Biochemist: The target is a Verrucomicrobiota bacterium protein containing a co-chaperone DjlA N-terminal domain: MPSLIKKLFGKSDASAQKDGLTQPQREAIVDLLSYCMYADNFVFLAENRFITDTVAKFDWDPKIPFDQFSVRSIANARNATESQVYRDQFLASIRDRLDTAAVKGQALELCHELFLADGARSEEEDAMLQNLRKLLE

The starting binder is a 119-residue nanobody: EVQLVESGGGLVQAGGSLRLSCAASGFIEDVLESGWYRQAPGKQRVVVASIFLEEGPRYPDSVKGRFTISRDNAKNTVYLQMNSLKPEDTAVYYCAKLVFFGTGIKYHWGQGTQVTVSS

Co-folded model of the target and the binder:
């Protein structure tokens, strides 16, 4: 029986619980990255791959299909570009789910890496990172 | 596999019009967004028109009222009608479709078509 248990634990131990995040925190990180992708008319060629690669490292809850969540995340991010009220509500929801200093730091670092994925940083991206830091304080 | 090909670019006088077309070489399933983007020399690529799912089109203020995105699903083609063109509209114009890819998302991009607006 040890080999069967090792197969189950080995595979489960390698992937099942090691991102140190809750599902609401994972969802908030994806929502924040979606917001950054659509902010103020910039679209970056490498950033869609970055979001996919980031989520691949998460212990994403299999009861919440990522493709369905992703559609809502993108829709909310697009709506946030068109309405200040919607933007404030979306960002507040993200902030509330990023509920520890550690996860706030992780989220900001991922946003920074997202902007660097195309090898370029603009003044608009620097300003957005500064605003996001202020939001997550 | 599937490729997007832009056409209809060229040289036009300020105040003129152009119509860009974006044809796909095959059907792309699970498209979330179709759009037109532009990149001027030394600048980042920015959106100028997009359609998300079955929602109405969206435009940044810099082109709103002058540009119109439309699509013909039977021809698998997306269009950009550009009116009242200005020299600052000079750029390479790209079409793109945002799709599901495995458990993630990605853009399919065209190769781009040059639009030059002379004063």
């Amino acid at each position: 029986m040890p080999s069967l248990i090792k197969k189950l634990f080995g595979k489960s131990d390698a992937s099942a619980q090691k991102d140190g995040l809750t599902q609401p925190q994972r969802e908030a990180i994806v929502d924040l990255l979606s917001y950054c992708m659509y902010a103020d008319n910039f679209v970056f060629l490498a950033e869609n791959r970055f979001i996919t690669d980031t989520v691949a490292k998460f212990d994403w809850d299999p009861k919440i299909p990522f493709d369905q969540f992703s559609v809502r995340s993108i829709a909310n991010a697009r709506n946030a570009t068109e309405s200040q009220v919607y933007r404030d509500q979306f960002l507040a929801s993200i902030r509330d789910r990023l509920d520890t200093a550690a996860v706030k730091g992780q989220a900001l670092e991922l946003c920074h890496e997202l902007f660097l994925a195309d090898g370029a940083r603009s003044e608009e991206e620097d300003a957005m990172l500064q605003n996001l830091r202020k939001l997550l304080e | 596999e599937v490729q997007l090909v832009e056409s209809g670019g060229g040289l036009v006088q300020a105040g003129g019009s152009l119509r860009l077309s974006c044809a796909a070489s095959g059907f792309i399933e699970d498209v979330l967004e179709s759009g037109w983007y532009r990149q001027a020399p030394g600048k980042q690529r920015v959106v100028v028109a997009s359609i998300f799912l079955e929602e109405g089109p969206r435009y940044p203020d810099s082109v709103k009222g002058r540009f119109t995105i439309s699509r013909d699903n039977a021809k698998n083609t997306v269009y950009l009608q550009m009116n009242s063109l200005k020299p600052e509209d000079t750029a390479v114009y790209y079409c793109a479709k945002l799709v599901f890819f495995g458990t993630g998302i990605k853009y399919h991009w065209g190769q781009g078509t040059q639009v030059t607006v002379s004063s």

Where do they meet?

Structural biologist: Every structure and outcome here is a computed prediction, not a measurement. Numbering is sequential along each chain, with no antibody scheme. The nanobody's framework lies against a target loop spanning Asn41 to Leu45, while its binding loops, the CDRs, cover neighboring helices. Binder Glu33, Ser50, Phe52 and Arg58 surround target Arg78, and CDR3 reaches target Asn48, Thr52, Asp67, Val71 and Ile74. Each trial is compared with the incumbent, the best design so far.

Biochemist: Trial 1 puts serine in place of Thr103, a CDR3 residue that grazes target Phe66. Will the target be bound less tightly?

Structural biologist: No, about equally tightly in the prediction, so the incumbent stays. The variant's pose is uncertain, but threonine's methyl group seems to contribute little.

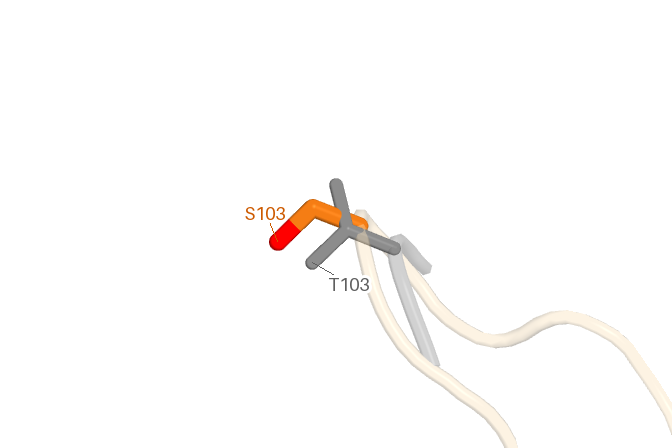
Serine (orange) in place of Thr103 (gray), with no target residue, otherwise blue, close enough to draw. Here and below, any dashes link polar atoms that lie close in one sampled model; only those that persist from model to model count as bonds in the text.

Biochemist: Trial 2 puts serine in place of Phe101, in CDR3, which has no steady target contact. Suppose I claim it binds better. Do you agree?

Structural biologist: I disagree; it is predicted to bind worse. No reliable pose emerges, and the contacts don't explain the loss.

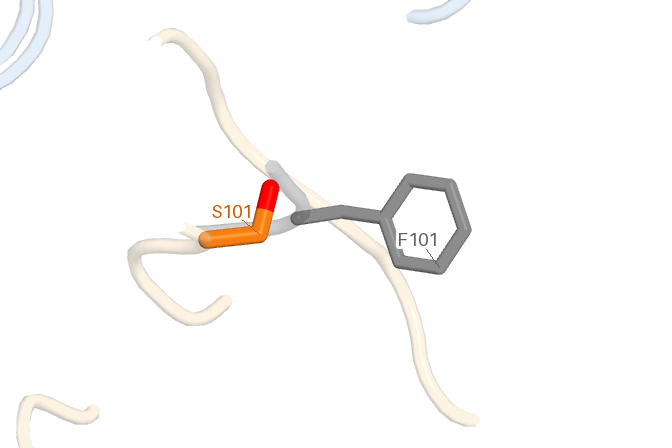
Serine in place of Phe101, with no target residue near enough to show.

Biochemist: Trial 3 puts lysine in place of Leu53, in CDR2, which brushes target Val71. Does it lose affinity?

Structural biologist: Yes, predicted affinity falls. The lysine's contacts are uncertain, but a charge may suit the edge of a nonpolar patch less well than leucine.

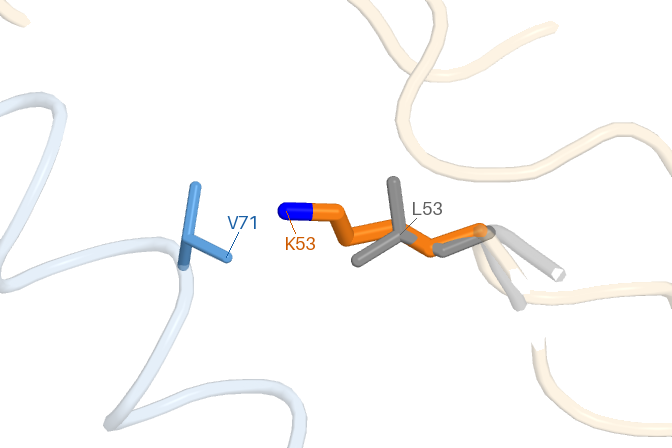
Lysine in place of Leu53, beside target Val71.

Biochemist: Trial 4 puts tryptophan in place of Leu53, isoleucine in place of Arg58, asparagine in place of Phe100 and valine in place of Ile105. Arg58, in CDR2, hydrogen-bonds to target Asn79 and the Arg78 backbone, and forms a salt bridge with Glu82. In CDR3, Phe100 rests on target Asp67 and Val71, and Ile105 on Ile74. Will binding be weaker?

Structural biologist: Yes, it is modelled as weaker, with no dependable pose. Losing arginine's polar bonds or CDR3's nonpolar surface could matter, but no substitution can be singled out.

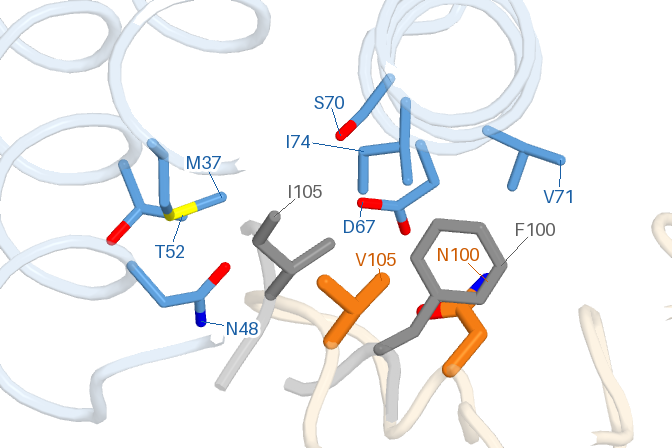
Valine in place of Ile105 and asparagine in place of Phe100, near target Thr52, Asp67, Val71 and Ile74.

Biochemist: Trial 5 puts tyrosine in place of Phe52, the CDR2 ring lying against target Ile74, Ala75 and Arg78. My claim is that it binds better.

Structural biologist: I disagree; computed binding is worse, and the variant cannot be placed confidently. The added hydroxyl may crowd this patch or be buried without a partner.

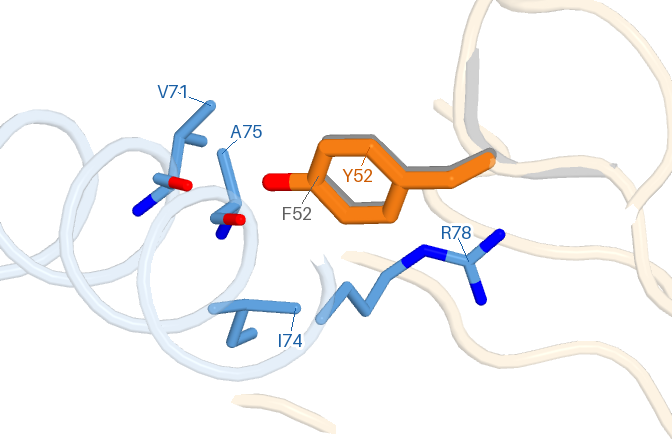
Tyrosine in place of Phe52, laid onto the earlier pose, with target Ile74, Ala75 and Arg78.

Biochemist: Trial 6 puts valine in place of Phe100, the ring on target Asp67 and Val71. Is affinity lost?

Structural biologist: No, predicted affinity rises, and this becomes the incumbent. Val100 still meets target Asp67, binder Leu32 now sits against target Val71, and the backbone of binder Tyr107 hydrogen-bonds to target Asn48. A smaller nonpolar residue may let neighboring loops settle closer.

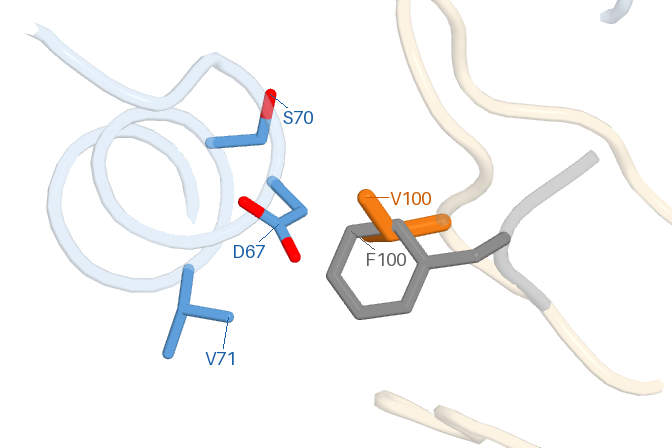
Valine in place of Phe100, with target Asp67, Ser70 and Val71.

Biochemist: Trial 7 puts tyrosine in place of Val100, which touches target Asp67. Will the target be held less tightly?

Structural biologist: Yes, far less tightly, by prediction. There is no trustworthy pose, though a bulky ring plausibly undoes the fit that valine allows.

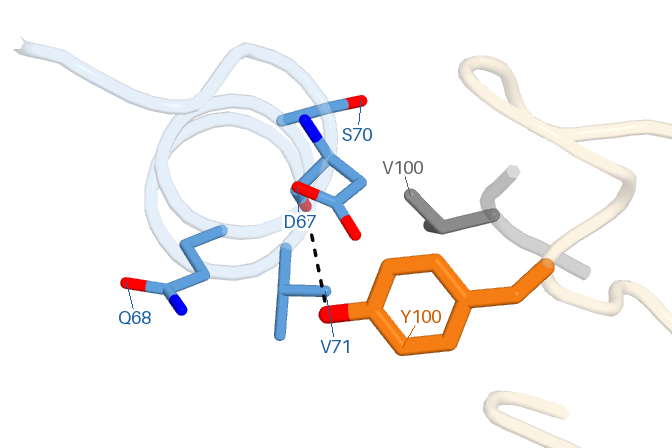
Tyrosine in place of Val100, with target Asp67, Gln68, Ser70 and Val71.

Biochemist: Trial 8 puts glycine in place of Glu33, asparagine in place of Ser50, serine in place of Phe52 and leucine in place of Phe101. Glu33, in CDR1, hydrogen-bonds to target Tyr38 and pairs with the charge of Arg78, which binder Ser50 grazes and Phe52 covers. Phe101 now touches target Thr52. Would you agree that this binds better?

Structural biologist: No, it is predicted to bind far worse, and its placement is unresolved. Stripping both the salt bridge and the ring from target Arg78 is a likely cause, though the effects can't be separated.

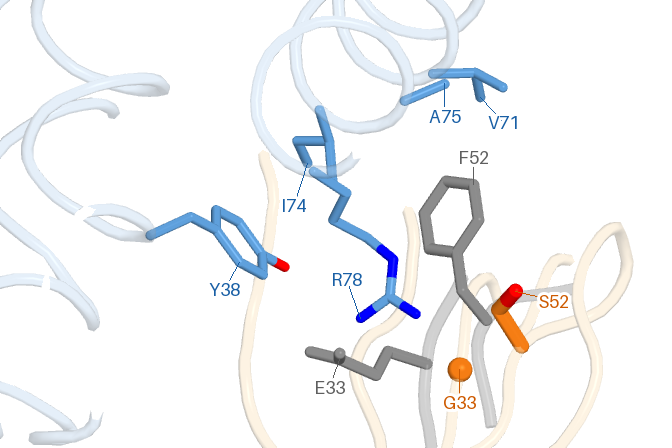
Serine in place of Phe52 and glycine in place of Glu33, laid onto the earlier pose, with target Tyr38, Ile74 and Arg78.

Biochemist: Trial 9 puts arginine in place of both Leu53 and Thr103, threonine in place of Ile105 and glutamate in place of Tyr107. The first two only skim the target. Ile105 lies against target Ile51, and Tyr107, also in CDR3, against Val43 and Asn48. Does affinity drop?

Structural biologist: Yes, computed affinity drops sharply, leaving no clear pose. Together, these charged and polar groups may be costly to bury against partly nonpolar surface.

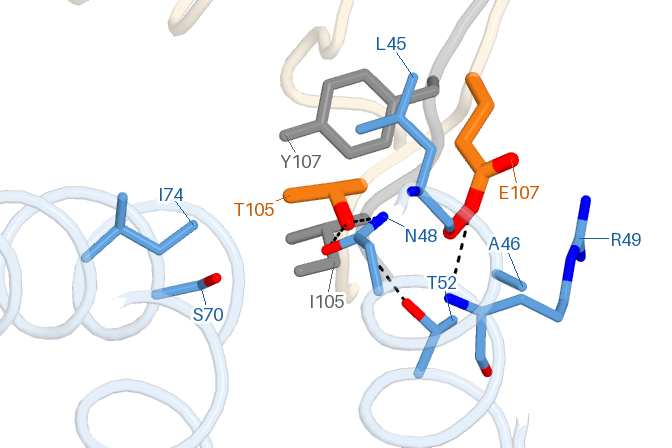
Glutamate in place of Tyr107 and threonine in place of Ile105, near target Leu45, Asn48, Arg49 and Thr52.

Biochemist: Trial 10 puts methionine in place of Leu32, proline in place of Phe52, threonine in place of Val100 and leucine in place of Tyr107. Their target partners include Val71, Arg78, Asp67 and Asn48, respectively. Will binding loosen?

Structural biologist: Yes, greatly, in the prediction, and the new contacts are unknown. Proline removes the ring and could distort CDR2, but the other substitutions may contribute.

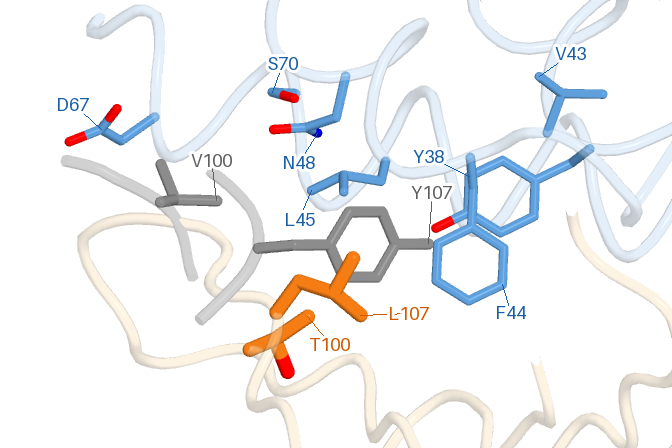
Leucine in place of Tyr107 and threonine in place of Val100, near target Val43, Asn48 and Asp67.

Biochemist: Trial 11 puts glutamine in place of Ile105, which touches target Ile51 and hydrogen-bonds through its backbone to Thr52. I claim a better binder.

Structural biologist: I disagree; it is modelled as worse. Without a firm pose, I can only infer that a polar amide is a poor partner for target Ile51.

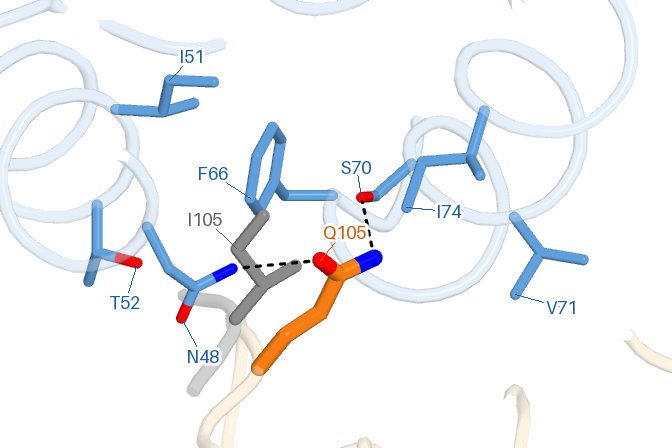
Glutamine in place of Ile105, with target Ile51, Thr52, Phe66 and Ile74.

Biochemist: Trial 12 puts valine in place of Gly104, in CDR3, which lightly touches target Thr52 and Phe66. Does that cost affinity?

Structural biologist: No, it gains predicted affinity and joins Val100 in the incumbent. Val104 rests on target Thr52. Binder Gly102 gains a backbone-to-backbone hydrogen bond with target Asp67, binder Thr103 meets target Phe66, and framework Gln44 bonds to target Asp118, although Tyr107 loses its backbone bond to target Asn48. Valine may both add contact and stiffen the loop.

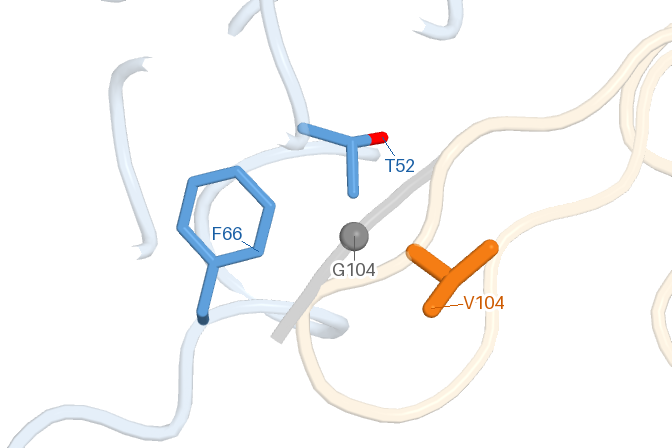
Valine in place of Gly104, with target Thr52 and Phe66.

Biochemist: Trial 13 puts isoleucine in place of Gly102, whose backbone makes that bond with target Asp67. Will the target be bound less tightly?

Structural biologist: Yes, that is the prediction. The backbone bond survives, but binder Gln44 loses its bond to target Asp118, and Tyr107 its packing against target Asn48. Perhaps this bend in the loop needs glycine's backbone freedom.

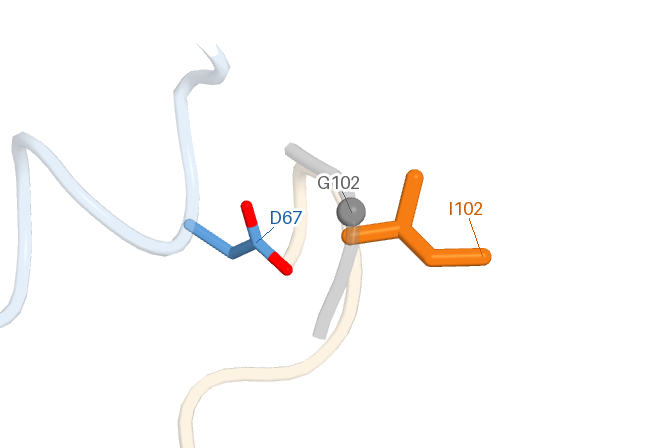
Isoleucine in place of Gly102, beside target Asp67.

Biochemist: Trial 14 puts aspartate in place of Val100, still against target Asp67. A better binder: agree or disagree?

Structural biologist: Disagree; it is expected to bind far worse. No convincing pose appears, but repulsion between neighboring carboxylates is a natural explanation.

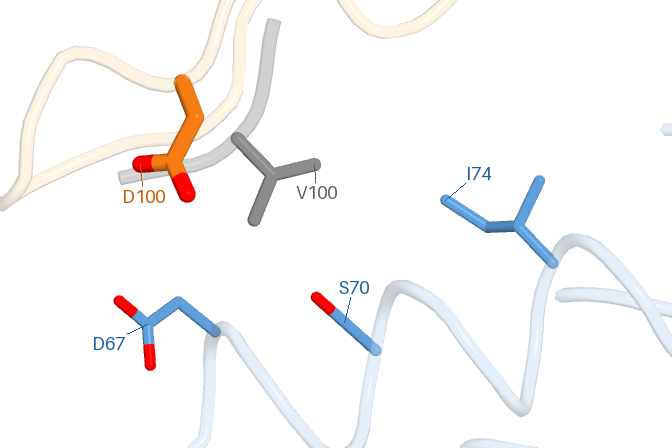
Aspartate in place of Val100, laid onto the earlier pose, with target Asp67, Ser70 and Ile74.

Biochemist: Trial 15 puts valine in place of Leu32, the CDR1 residue against target Val71. Does the variant lose affinity?

Structural biologist: No, modelled affinity improves, and Val32 is carried forward. It only grazes target Val71, but binder Val100 now packs there, and the Gly102 backbone gains further hydrogen bonding to target Asp67. The shorter side chain may make room for CDR3.

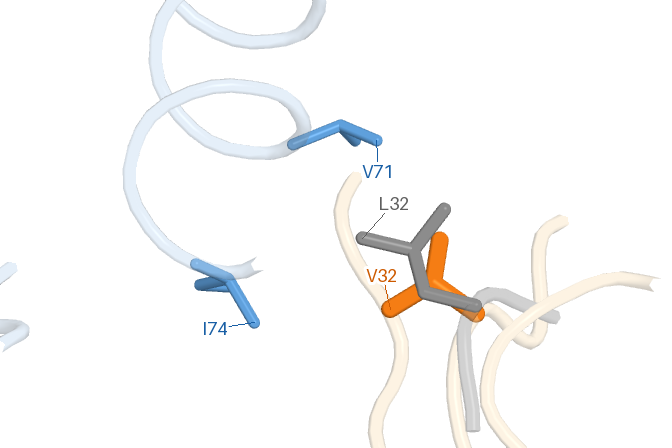
Valine in place of Leu32, with target Val71 and Ile74.

Biochemist: Trial 16 puts aspartate in place of Gly56, serine in place of both Phe101 and Thr103, and threonine in place of Tyr107. Gly56, in CDR2, has no steady contact. Phe101 brushes target Asp67, Thr103 rests on target Phe66, and Tyr107 now only skims target Met37, Tyr38 and Val43. Will binding weaken?

Structural biologist: No, it is predicted to tighten, and all four enter the incumbent. Thr107 lies against target Leu45 and hydrogen-bonds to its backbone and to Asn48. Asp56 makes no steady contact, and the serines touch only lightly. Thr107 is a plausible contributor, but is never tested alone. Ser101, unfavorable by itself earlier, is tolerated in this setting.

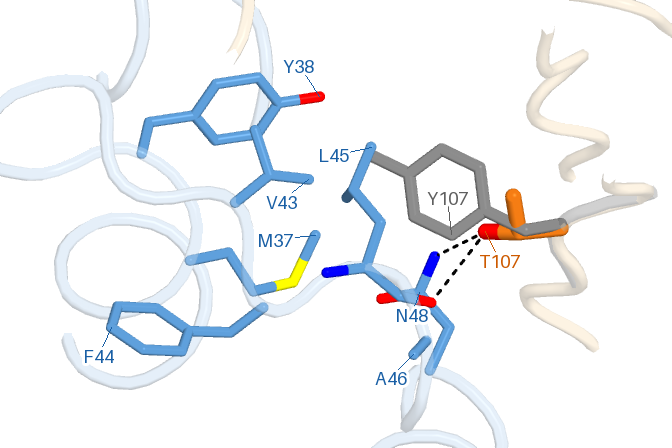
Threonine in place of Tyr107, with target Tyr38, Val43, Leu45 and Asn48.

Biochemist: Trial 17 puts asparagine in place of Asp30, threonine in place of Val31, glycine in place of Ser103 and leucine in place of Ile105. The first two, in CDR1, lack steady contacts. Ser103 grazes target Thr52 and Phe66, while Ile105 nestles among target Asn48, Ile51 and Phe66. Do you agree it binds better?

Structural biologist: No, computed binding is far worse, and the pose shifts. Leu105 moves to target Tyr38 and Ile74, Asn30 meets target Val71, and the Gly103 backbone bonds to target Ser70. Binder Glu33 loses target Tyr38, and Gln44 loses target Phe42. The new contacts apparently fail to repay those lost, though which substitution drives the shift is unclear.

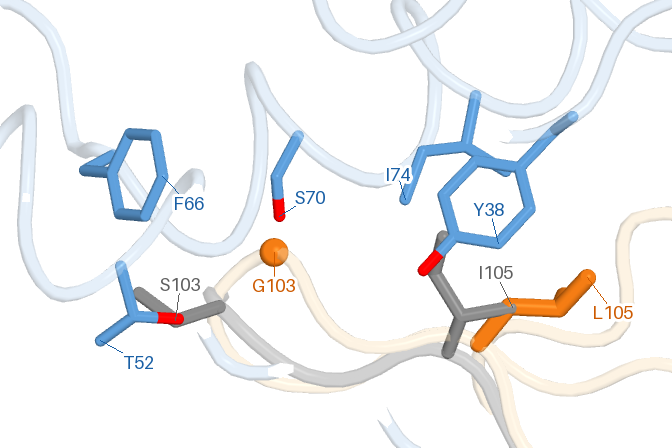
Leucine in place of Ile105 and glycine in place of Ser103, with the old binder laid onto the new pose, near target Tyr38, Ser70 and Ile74.

Biochemist: Trial 18 puts glycine in place of Ser50, isoleucine in place of both Arg58 and Val104, and threonine in place of Ile105. Ser50 and Arg58 hydrogen-bond to target Arg78, and Arg58 also to Asn79. Val104 brushes target Thr52, and Ile105 sits against target Asn48, Ile51 and Phe66. Is affinity lost?

Structural biologist: Yes, the predicted loss is large. Gly50 and Ile58 touch target Arg78 without hydrogen bonds, and Ile104 still only brushes target Thr52. Thr105 bonds to target Thr52 and the Asn48 backbone but gives up isoleucine's packing. The losses at both sites probably outweigh those new bonds.

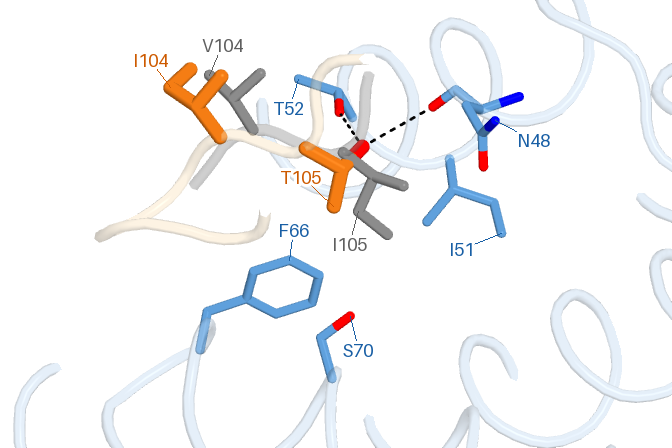
Threonine in place of Ile105 and isoleucine in place of Val104, with target Asn48, Ile51, Thr52 and Phe66.

Biochemist: Which design is best overall?

Structural biologist: The incumbent from trial 16, predicted to bind far better than the start. It carries Val32, Asp56, Val100, Ser101, Ser103, Val104 and Thr107: EVQLVESGGGLVQAGGSLRLSCAASGFIEDVVESGWYRQAPGKQRVVVASIFLEEDPRYPDSVKGRFTISRDNAKNTVYLQMNSLKPEDTAVYYCAKLVVSGSVIKTHWGQGTQVTVSS

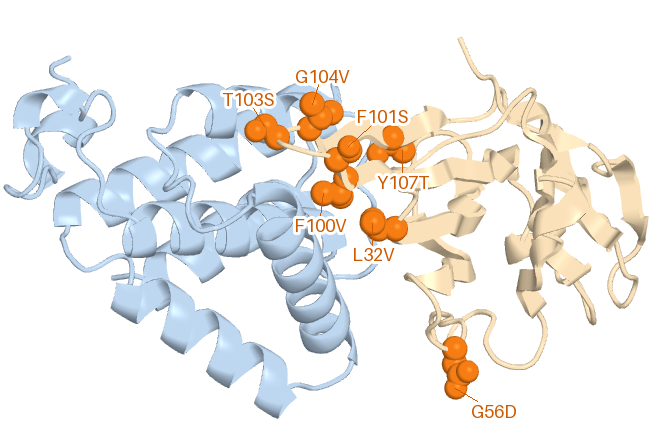
The whole final complex, with the target pale blue, the binder pale orange and side chains that differ from the start as orange spheres.

Biochemist: So what does this target want from a binder?

Structural biologist: The predictions favor surrounding target Arg78 with an acid at binder position 33, phenylalanine at 52 and hydrogen-bonding side chains at 50 and 58, although only 52 is tested alone. Framework Tyr37, Gln44, Val46, Val47 and Trp109, never varied, hold the target loop from Asn41 to Leu45.

Near target Asp67 and Val71, they favor compact nonpolar residues, with valine at binder positions 32 and 100, and glycine at 102 for a backbone contact. Valine at 104 suits the surface by target Thr52, and isoleucine at 105 suits target Ile51 and Phe66. Threonine at 107 offers hydrogen bonds to target Leu45 and Asn48, though its individual benefit is uncertain.

They disfavor rings or an acid at binder position 100, tyrosine at 52, lysine at 53, a bulky branched residue at 102 and polar side chains at 105, along with replacing several well-fitted residues at once.